# Substitutions in a nanobody against the phospholipase A2 BthA-1

Target, acidic phospholipase A2 BthA-1 from Bothrops jararacussu: SLWQFGKMINYVMGESGVLQYLSYGCYCGLGGQGQPTDATDRCCFVHDCCYGKVTGCDPKIDSYTYSKKNGDVVCGGDDPCKKQICECDRVATTCFRDNKDTYDIKYWFYGAKNCQEKSEPC

Starting nanobody (VHH): AVQLQASGGGFVQPGGSLRLSCAASGFTYPILRTGWFRQAPGKEREFVSAIFSANGRTYYADSVKGRFTISRDNSKNTVYLQMNSLRAEDTATYYCAAVEIDPRTGETFNYWGQGTQVTVSS

Folding the sequences together gives this model.
């Protein structure tokens, strides 16, 4: 679920980390269009694409099972669809961590008008 | 229609102080964050400071840490930037920006105000 994704971001990135990804670049937050602005925005683009491949359950509301190990996340549970959602979220949070060095606050106030290039296909 | 009114700019000598105000009106949804950017002639717009509405957490560019303080007056829906120990390199047009978030859908909306000029010179 999106609630769990937010908690996962806070675990991997630190307290209140989720706030930094609610509206960033062209793809971080709800929906998206255009070309990703940077590596962090590409994490969000790939995450949006990942959710788009999920069928049979709802990434926004269905809860999955995961555990925390040494600063990392391990997806579990028996439901293949819910595990797929969890893997989308795990990969995105790892991507955020791996690209923290290029995270740029100038993209906090970017807005859709700057995302007018042709949308990149998944 | 959302309006962001930046004010408080002016001419000041090095070492002086100014307080900028960003008054917001016309919002339909809660504000996620408000921020200040600046742009000197011939340079790219750069981040100065931001404050998150939900937790009050503040962020500063390295170049202004310890000299500038961002704050929010909830009663006036206004964000301030107190600028102390001003330097010639702080000369720029200062812009405020805000992000609304629809709490039902998660959709965000970005707004920019008119700039206010800050000139620091002997």
């Amino acid at each position: 679920s999106l609630w769990q994704f937010g908690k996962m971001i806070n675990y991997v990135m630190g307290e209140s980390g989720v706030l930094q990804y609610l509206s960033y670049g062209c793809y971080c937050g709800l929906g998206g269009q255009g070309q990703p602005t940077d590596a962090t925005d590409r994490c969000c683009f790939v995450h949006d694409c990942c959710y788009g491949k999920v069928t049979g359950c709802d990434p926004k509301i269905d809860s999955y099972t995961y555990s925390k190990k040494n600063g990392d996340v391990v997806c579990g549970g028996d439901d293949p669809c819910k595990k797929q959602i969890c893997e989308c979220d795990r990969v995105a949070t790892t991507c955020f961590r791996d690209n923290k060095d290029t995270y740029d606050i100038k993209y906090w106030f970017y807005g859709a008008k700057n995302c007018q290039e042709k949308s990149e296909p998944c | 229609a959302v309006q962001l009114q930046a004010s408080g700019g002016g001419f000041v000598q090095p070492g002086g102080s100014l307080r900028l105000s960003c008054a917001a009106s016309g919002f339909t949804y809660p504000i996620l964050r408000t921020g200040w950017f600046r742009q000197a002639p011939g340079k790219e717009r750069e981040f100065v400071s931001a404050i998150f509405s939900a937790n009050g957490r503040t962020y500063y560019a390295d170049s202004v840490k310890g000299r500038f303080t961002i704050s929010r007056d909830n009663s006036k829906n206004t964000v301030y930037l107190q600028m102390n120990s001003l330097r010639a390199e702080d000369t720029a047009t200062y812009y405020c920006a805000a992000v609304e978030i629809d709490p039902r859908t998660g959709e965000t909306f970005n707004y920019w105000g008119q700039g206010t000029q800050v000139t620091v010179s002997s």

The site spans two stretches of the target, one around Leu19 to Ser23 and the other around Ile105 to Gly111. In the starting model, binder Arg33, Phe37, Ala97, Val99, Asn110 and Trp112 surround target Phe109, while binder Arg33, Ala50, Phe52 and Tyr59 meet target Trp108. Numbering is sequential along each chain and follows no antibody scheme.

All structures and all shifts in binding described here are computational predictions, with no measurement to confirm them. The starting nanobody is the first lead.

## Step 1: N55H and Y59L

With N55H and Y59L in CDR2, the nanobody is predicted to bind more weakly. Binder Tyr59 hydrogen-bonds to target Gln20 and rests against Trp108, whereas binder Asn55 only grazes target Ser16 and Leu19. Leucine lacks both ring and hydroxyl, a plausible cost, but the variant has no reliable pose and the substitutions are not separated.

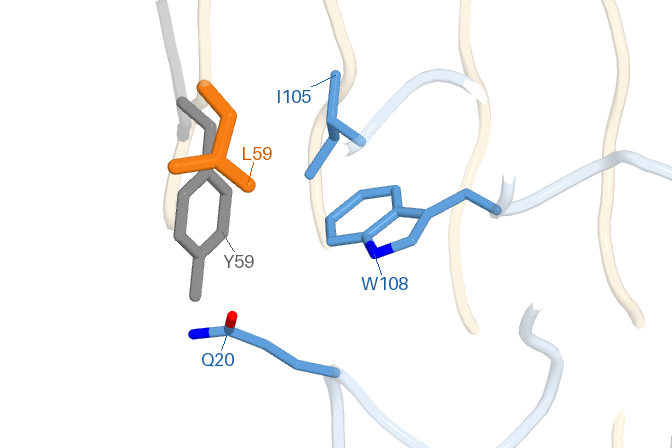
Y59L beside target Gln20, Ile105 and Trp108, with the old side chain gray, the new one orange and target residues blue. In every panel, a dashed line is a polar contact in that particular model; only those that persist from model to model count as bonds in the text.

## Step 2: R33Y

The calculation disfavors R33Y in CDR1. Binder Arg33 hydrogen-bonds to the backbone of target Ser23 and Trp108, and lies against both and Phe109. The variant cannot be placed with confidence, but a rigid ring probably cannot follow the path of arginine's flexible chain.

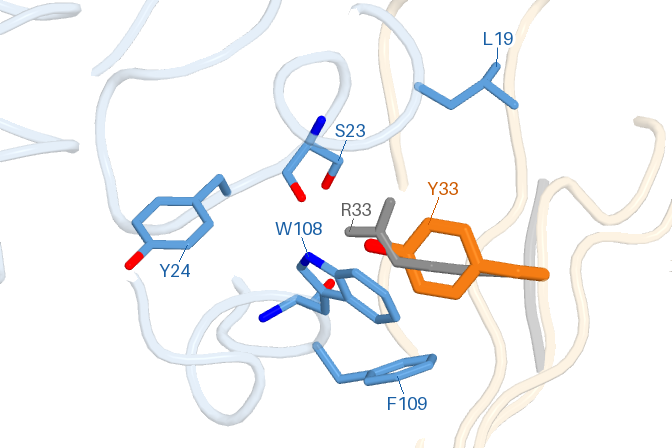
R33Y laid onto the earlier pose, with target Leu19, Ser23, Trp108 and Phe109.

## Step 3: N55Q and A98R

Pairing N55Q with A98R makes the modelled interaction much weaker. Binder Asn55 is peripheral, and Ala98 in CDR3 just brushes target Phe109. A long, charged side chain might disturb the binder's structure near that ring, though no dependable pose is available to show it.

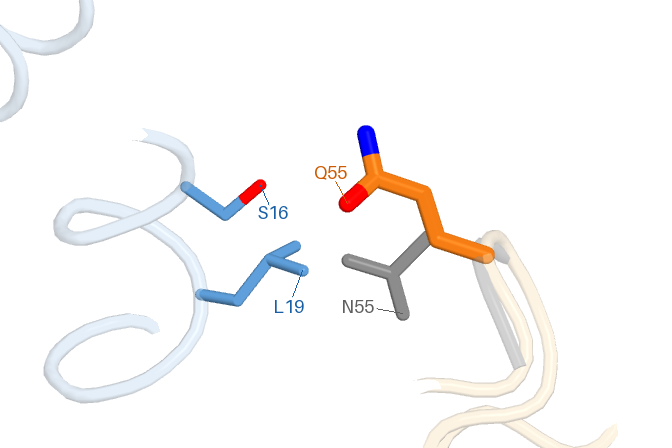
N55Q laid onto the earlier pose, with target Ser16 and Leu19.

## Step 4: Y59I and G106M

The Y59I and G106M variant is predicted to bind more weakly. Isoleucine cannot keep the hydrogen bond from binder Tyr59 to target Gln20. Methionine replaces a flexible CDR3 glycine that skims target Leu30. Either could matter, and the new contacts are uncertain.

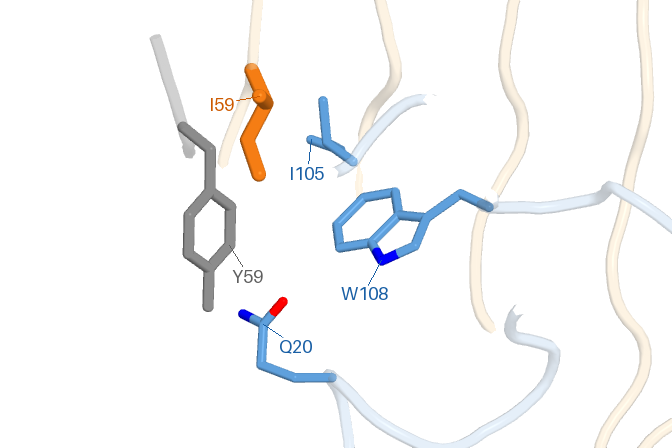
Y59I with target Gln20, Ile105 and Trp108.

## Step 5: G35P and T108E

G35P with T108E is strongly disfavored by the calculation. Binder Gly35 lies at the edge of target Phe109, and binder Thr108 hydrogen-bonds to target Ser23. Proline may distort the backbone, and glutamate may be too long for that bond, but no trustworthy pose emerges to test either idea.

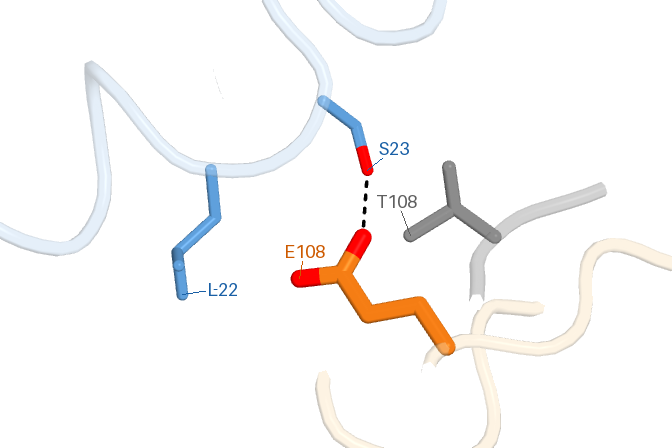
T108E with target Leu22 and Ser23.

## Step 6: L32F and R57D

L32F and R57D leave predicted binding about the same. Binder Phe32 keeps leucine's contact with target Leu22 and also reaches Leu19, while binder Asp57 grazes target Ser16, where arginine had no steady partner. Packing is lost between binder Arg33 and target Ser23, and between binder Asn110 and target Gly111. Gains and losses may cancel, and the pair is not kept.

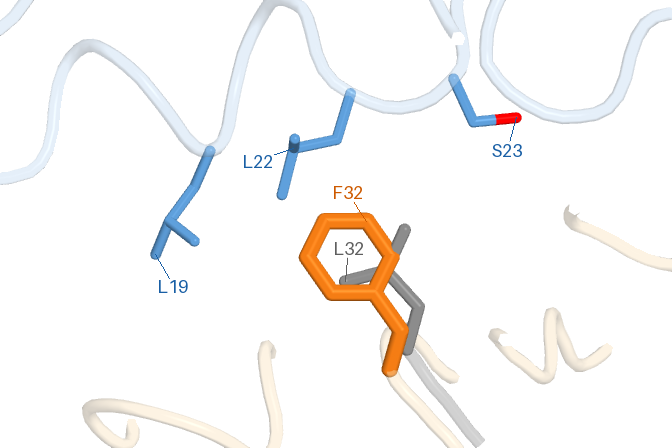
L32F with target Leu19, Leu22 and Ser23.

## Step 7: R33L and T34Q

After R33L and T34Q, the modelled interaction gets weaker. Leucine's side chain cannot make the hydrogen bonds that binder Arg33 offers the target backbone. Binder Thr34 has only marginal contact with target Phe109, but without a settled pose its replacement cannot be cleared.

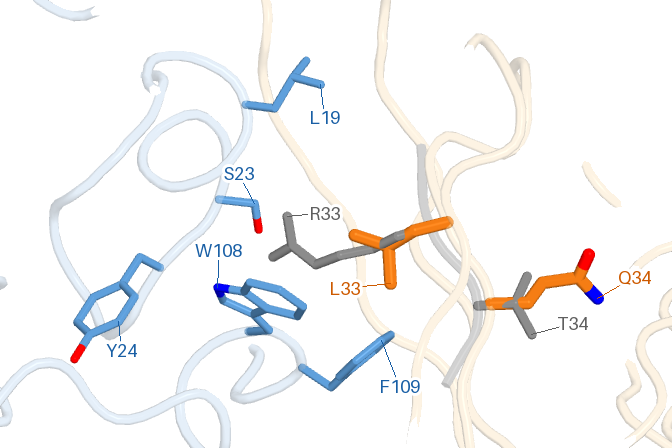
R33L and T34Q laid onto the earlier pose, with target Ser23, Trp108 and Phe109.

## Step 8: G35M and N55S

Combining G35M and N55S gives much weaker predicted binding. Serine shortens a side chain that hardly meets the target, while methionine adds bulk where binder Gly35 borders target Phe109. Crowding of that ring is the likelier explanation, although the variant's placement is unresolved.

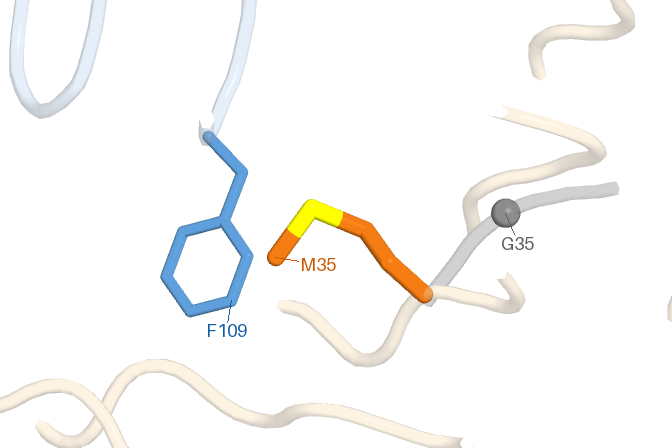
G35M with target Phe109.

## Step 9: R33W and A97Y

The calculation strongly disfavors R33W with A97Y. Binder Arg33 and Ala97 both touch target Phe109, so two large rings could fill the space it occupies. Arginine's hydrogen-bonding group is also removed. No reliable pose shows which effect dominates.

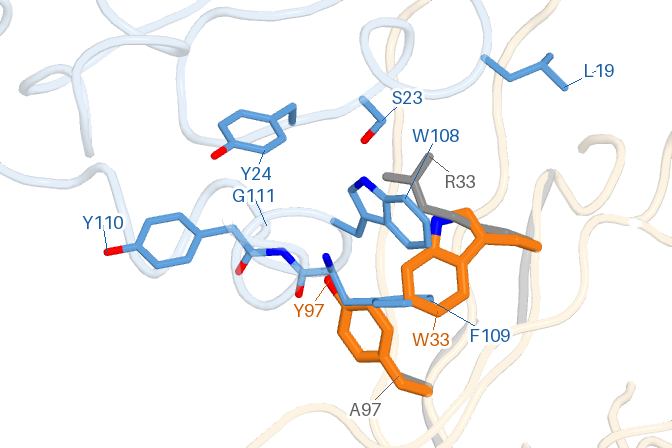
R33W and A97Y laid onto the earlier pose, with target Ser23, Trp108, Phe109 and Tyr110.

## Step 10: L32F and V99I

With L32F and V99I, the modelled interaction is essentially unchanged. Binder Phe32 again reaches target Leu19, and binder Ile99 touches target Ser23 as well as Phe109. Binder Arg33 trades its packing against target Ser23 for a hydrogen bond to the Leu19 backbone. The added contacts bring no clear benefit, so the starting design remains the current lead.

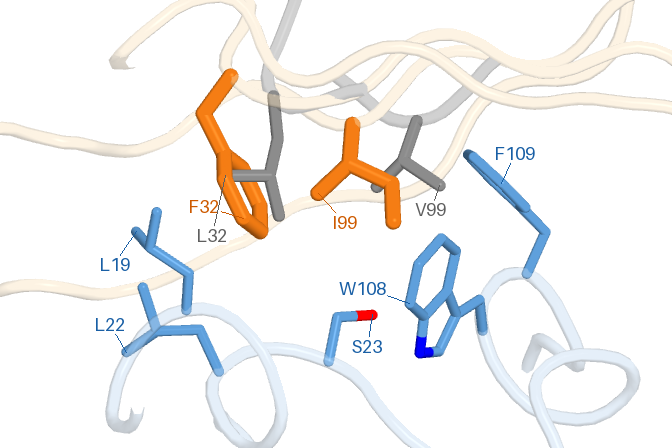
V99I and L32F with target Leu19, Leu22, Ser23 and Phe109.

## Step 11: P103Y

The P103Y variant is predicted to bind more tightly and becomes the current lead. Neither proline nor tyrosine at this CDR3 position makes steady contact with the target, so contacts do not explain the gain. A change in loop shape or flexibility is one possibility.

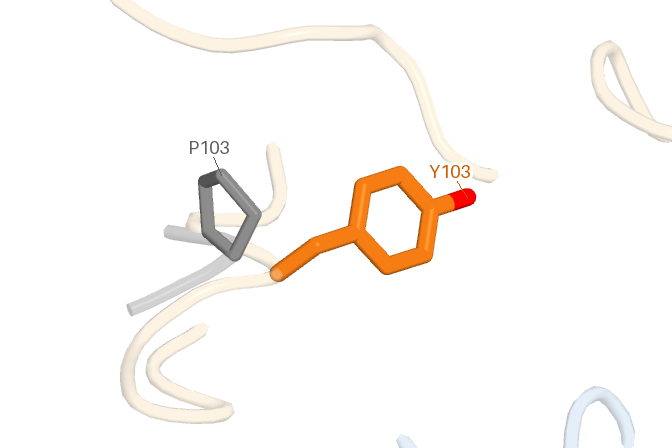
P103Y with the old binder laid onto the new pose and no target residue close enough to draw.

## Step 12: R33M and R57K

R33M with R57K is favored by the calculation, and both are carried forward. Binder Met33 gives up arginine's hydrogen bonds but stays against target Trp108 and Phe109, whose rings suit its flexible, nonpolar chain. Binder Lys57 settles against target Ser16, whereas arginine only brushed target Glu15.

Elsewhere, binder Phe47 gains contact with target Trp108, and binder Asn110 hydrogen-bonds to target Ser23. Binder Ile101 and Thr108 lose their packing against target Leu22 and Ser23, respectively. Neither substitution can be credited alone.

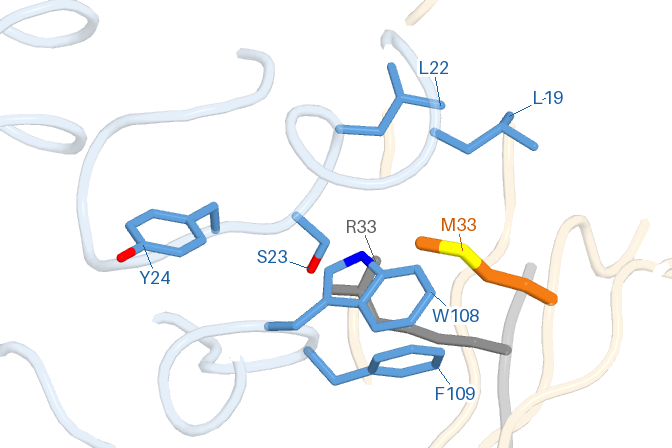
R33M with target Leu19, Ser23, Trp108 and Phe109.

## Step 13: Y59V

Y59V weakens the modelled interaction. In the current lead, binder Tyr59 lies against target Gln20 and Trp108, while valine makes no lasting contact. This isolated substitution suggests that the position needs the reach of a large side chain, consistent with steps 1 and 4.

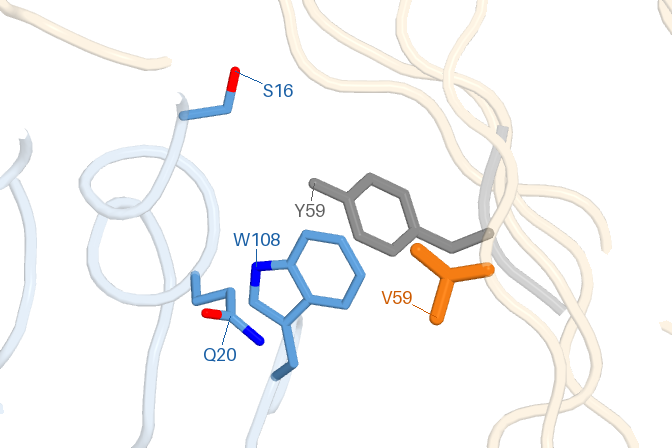
Y59V with target Ser16, Gln20 and Trp108.

## Step 14: A97R and G106Y

A nanobody carrying A97R and G106Y is predicted to bind far more weakly. Binder Ala97 sits against target Phe109, and binder Gly106 now skims target Leu2. As in step 9, enlarging Ala97 may crowd the target ring, but the pose is uncertain and the lost glycine could also contribute.

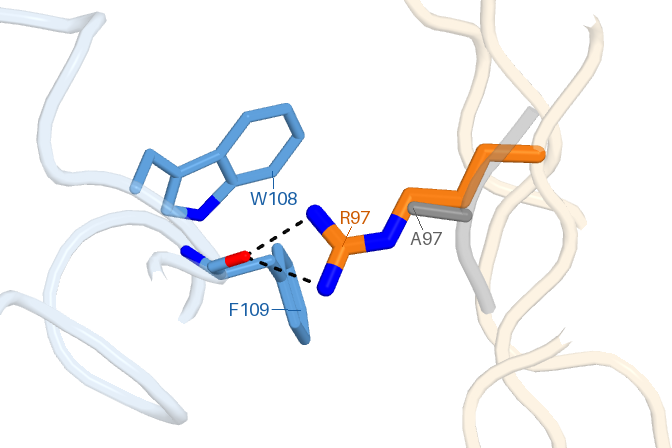
A97R with target Trp108 and Phe109.

## Step 15: M33V

M33V is strongly disfavored by the calculation. Binder Met33 spans target Trp108 and Phe109, and the valine variant finds no dependable pose. Together with the tyrosine, leucine and tryptophan variants, this suggests that the position needs a long, flexible chain without early branching.

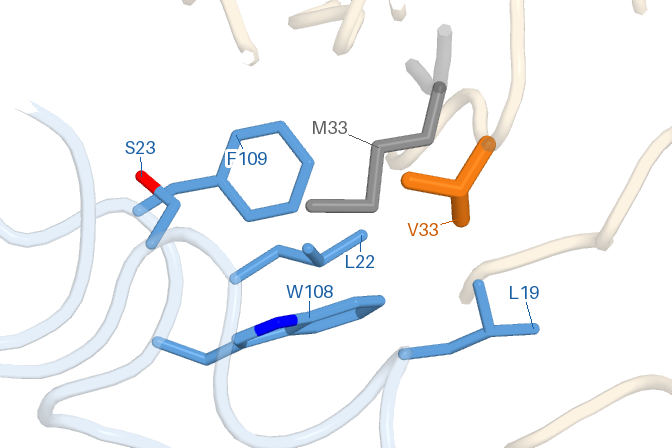
M33V with target Leu19, Ser23, Trp108 and Phe109.

## Step 16: G35I

With G35I, the modelled interaction gets much weaker. Binder Gly35 scarcely touches target Phe109, and its value may be the room it leaves. The new contacts are unknown, but this substitution alone matches the trend of the paired proline and methionine variants.

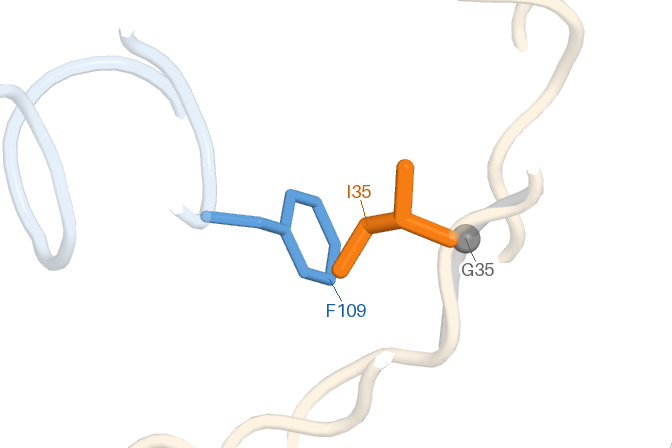
G35I laid onto the earlier pose, with target Phe109.

## Step 17: A54K and Y59W

A54K and Y59W together give tighter predicted binding, and both enter the current lead. Binder Trp59 keeps tyrosine's contact with target Trp108 and meets Leu19 in place of Gln20. Its broad ring plausibly suits these nonpolar neighbors. Binder position 54 has no steady target contact before or after, though an indirect contribution from lysine remains possible.

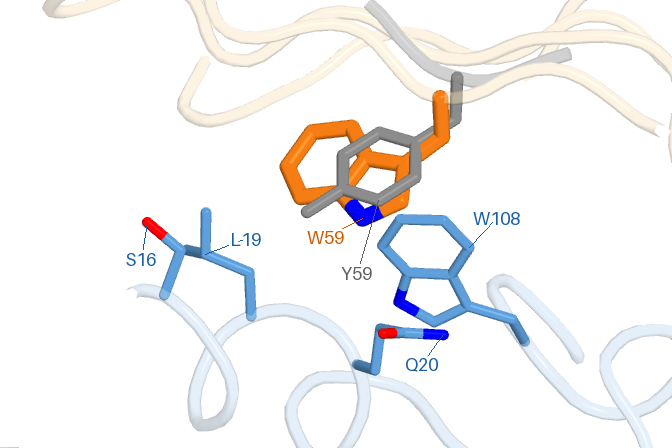
Y59W with target Ser16, Leu19, Gln20 and Trp108.

## Step 18: F52Y and N110H

The calculation disfavors F52Y with N110H, and the pair is not kept. Binder Tyr52 touches target Leu19 as phenylalanine did. Binder His110 rests against target Gly111 but loses asparagine's hydrogen bonds to target Ser23 and the Phe109 backbone. Binder Ala50 and Lys57 also lose their packing against target Phe109 and Ser16, respectively. The missing hydrogen bonds are a plausible cause, though N110H is not isolated.

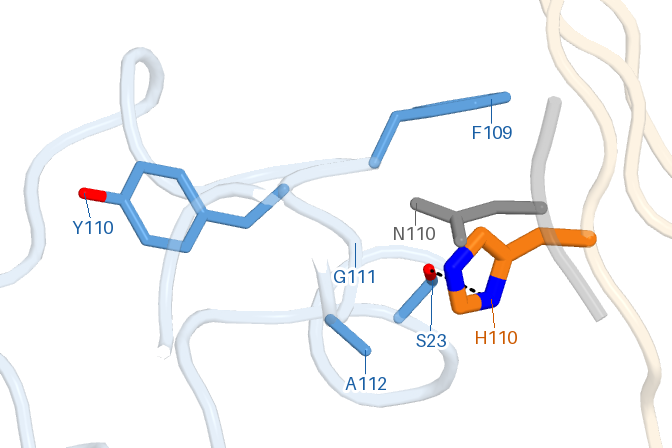
N110H with target Ser23, Phe109, Tyr110 and Gly111.

## The final design

The best design carries R33M, A54K, R57K, Y59W and P103Y. It is predicted to bind far more tightly than the start, and its interface is modelled with moderate confidence.

Final sequence: AVQLQASGGGFVQPGGSLRLSCAASGFTYPILMTGWFRQAPGKEREFVSAIFSKNGKTWYADSVKGRFTISRDNSKNTVYLQMNSLRAEDTATYYCAAVEIDYRTGETFNYWGQGTQVTVSS

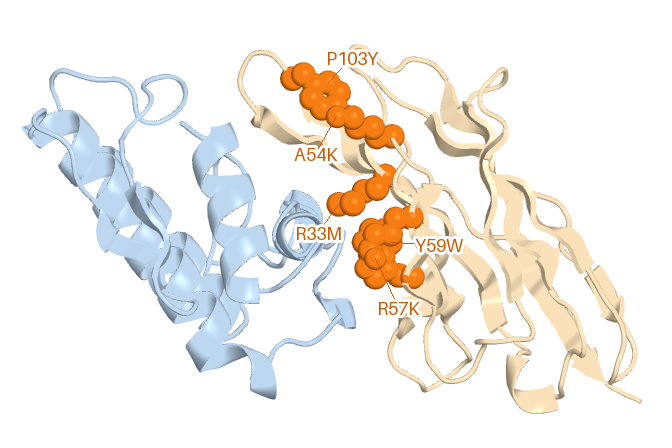
The whole final complex, with the target pale blue, the binder pale orange and side chains that differ from the start as orange spheres.

## What this target wants from a binder

The predictions favor a largely nonpolar surface that fits around target Trp108 and Phe109. Binder Met33 and Ala50 touch both rings. Binder Phe37, Ala97, Val99 and Trp112 enclose target Phe109, while binder Phe47, Phe52 and Trp59 cover the patch formed by target Ile105, Trp108 and Leu19.

On the binder, the calculations prefer a long, flexible chain at 33, a large aromatic ring at 59 and glycine at 35. Paired substitutions suggest keeping alanine at 97 and 98, and asparagine at 110 for its hydrogen bonds. The final model also has a hydrogen bond from binder Trp112 to the target Phe109 backbone and a salt bridge from binder Glu44 to target Lys106, neither probed by substitution. Tyrosine at binder position 103 is favored without any steady target contact.

The predictions argue against adding bulk at binder positions 35 and 97, placing rings or short branched chains at 33, and replacing the ring at 59 with a smaller aliphatic side chain.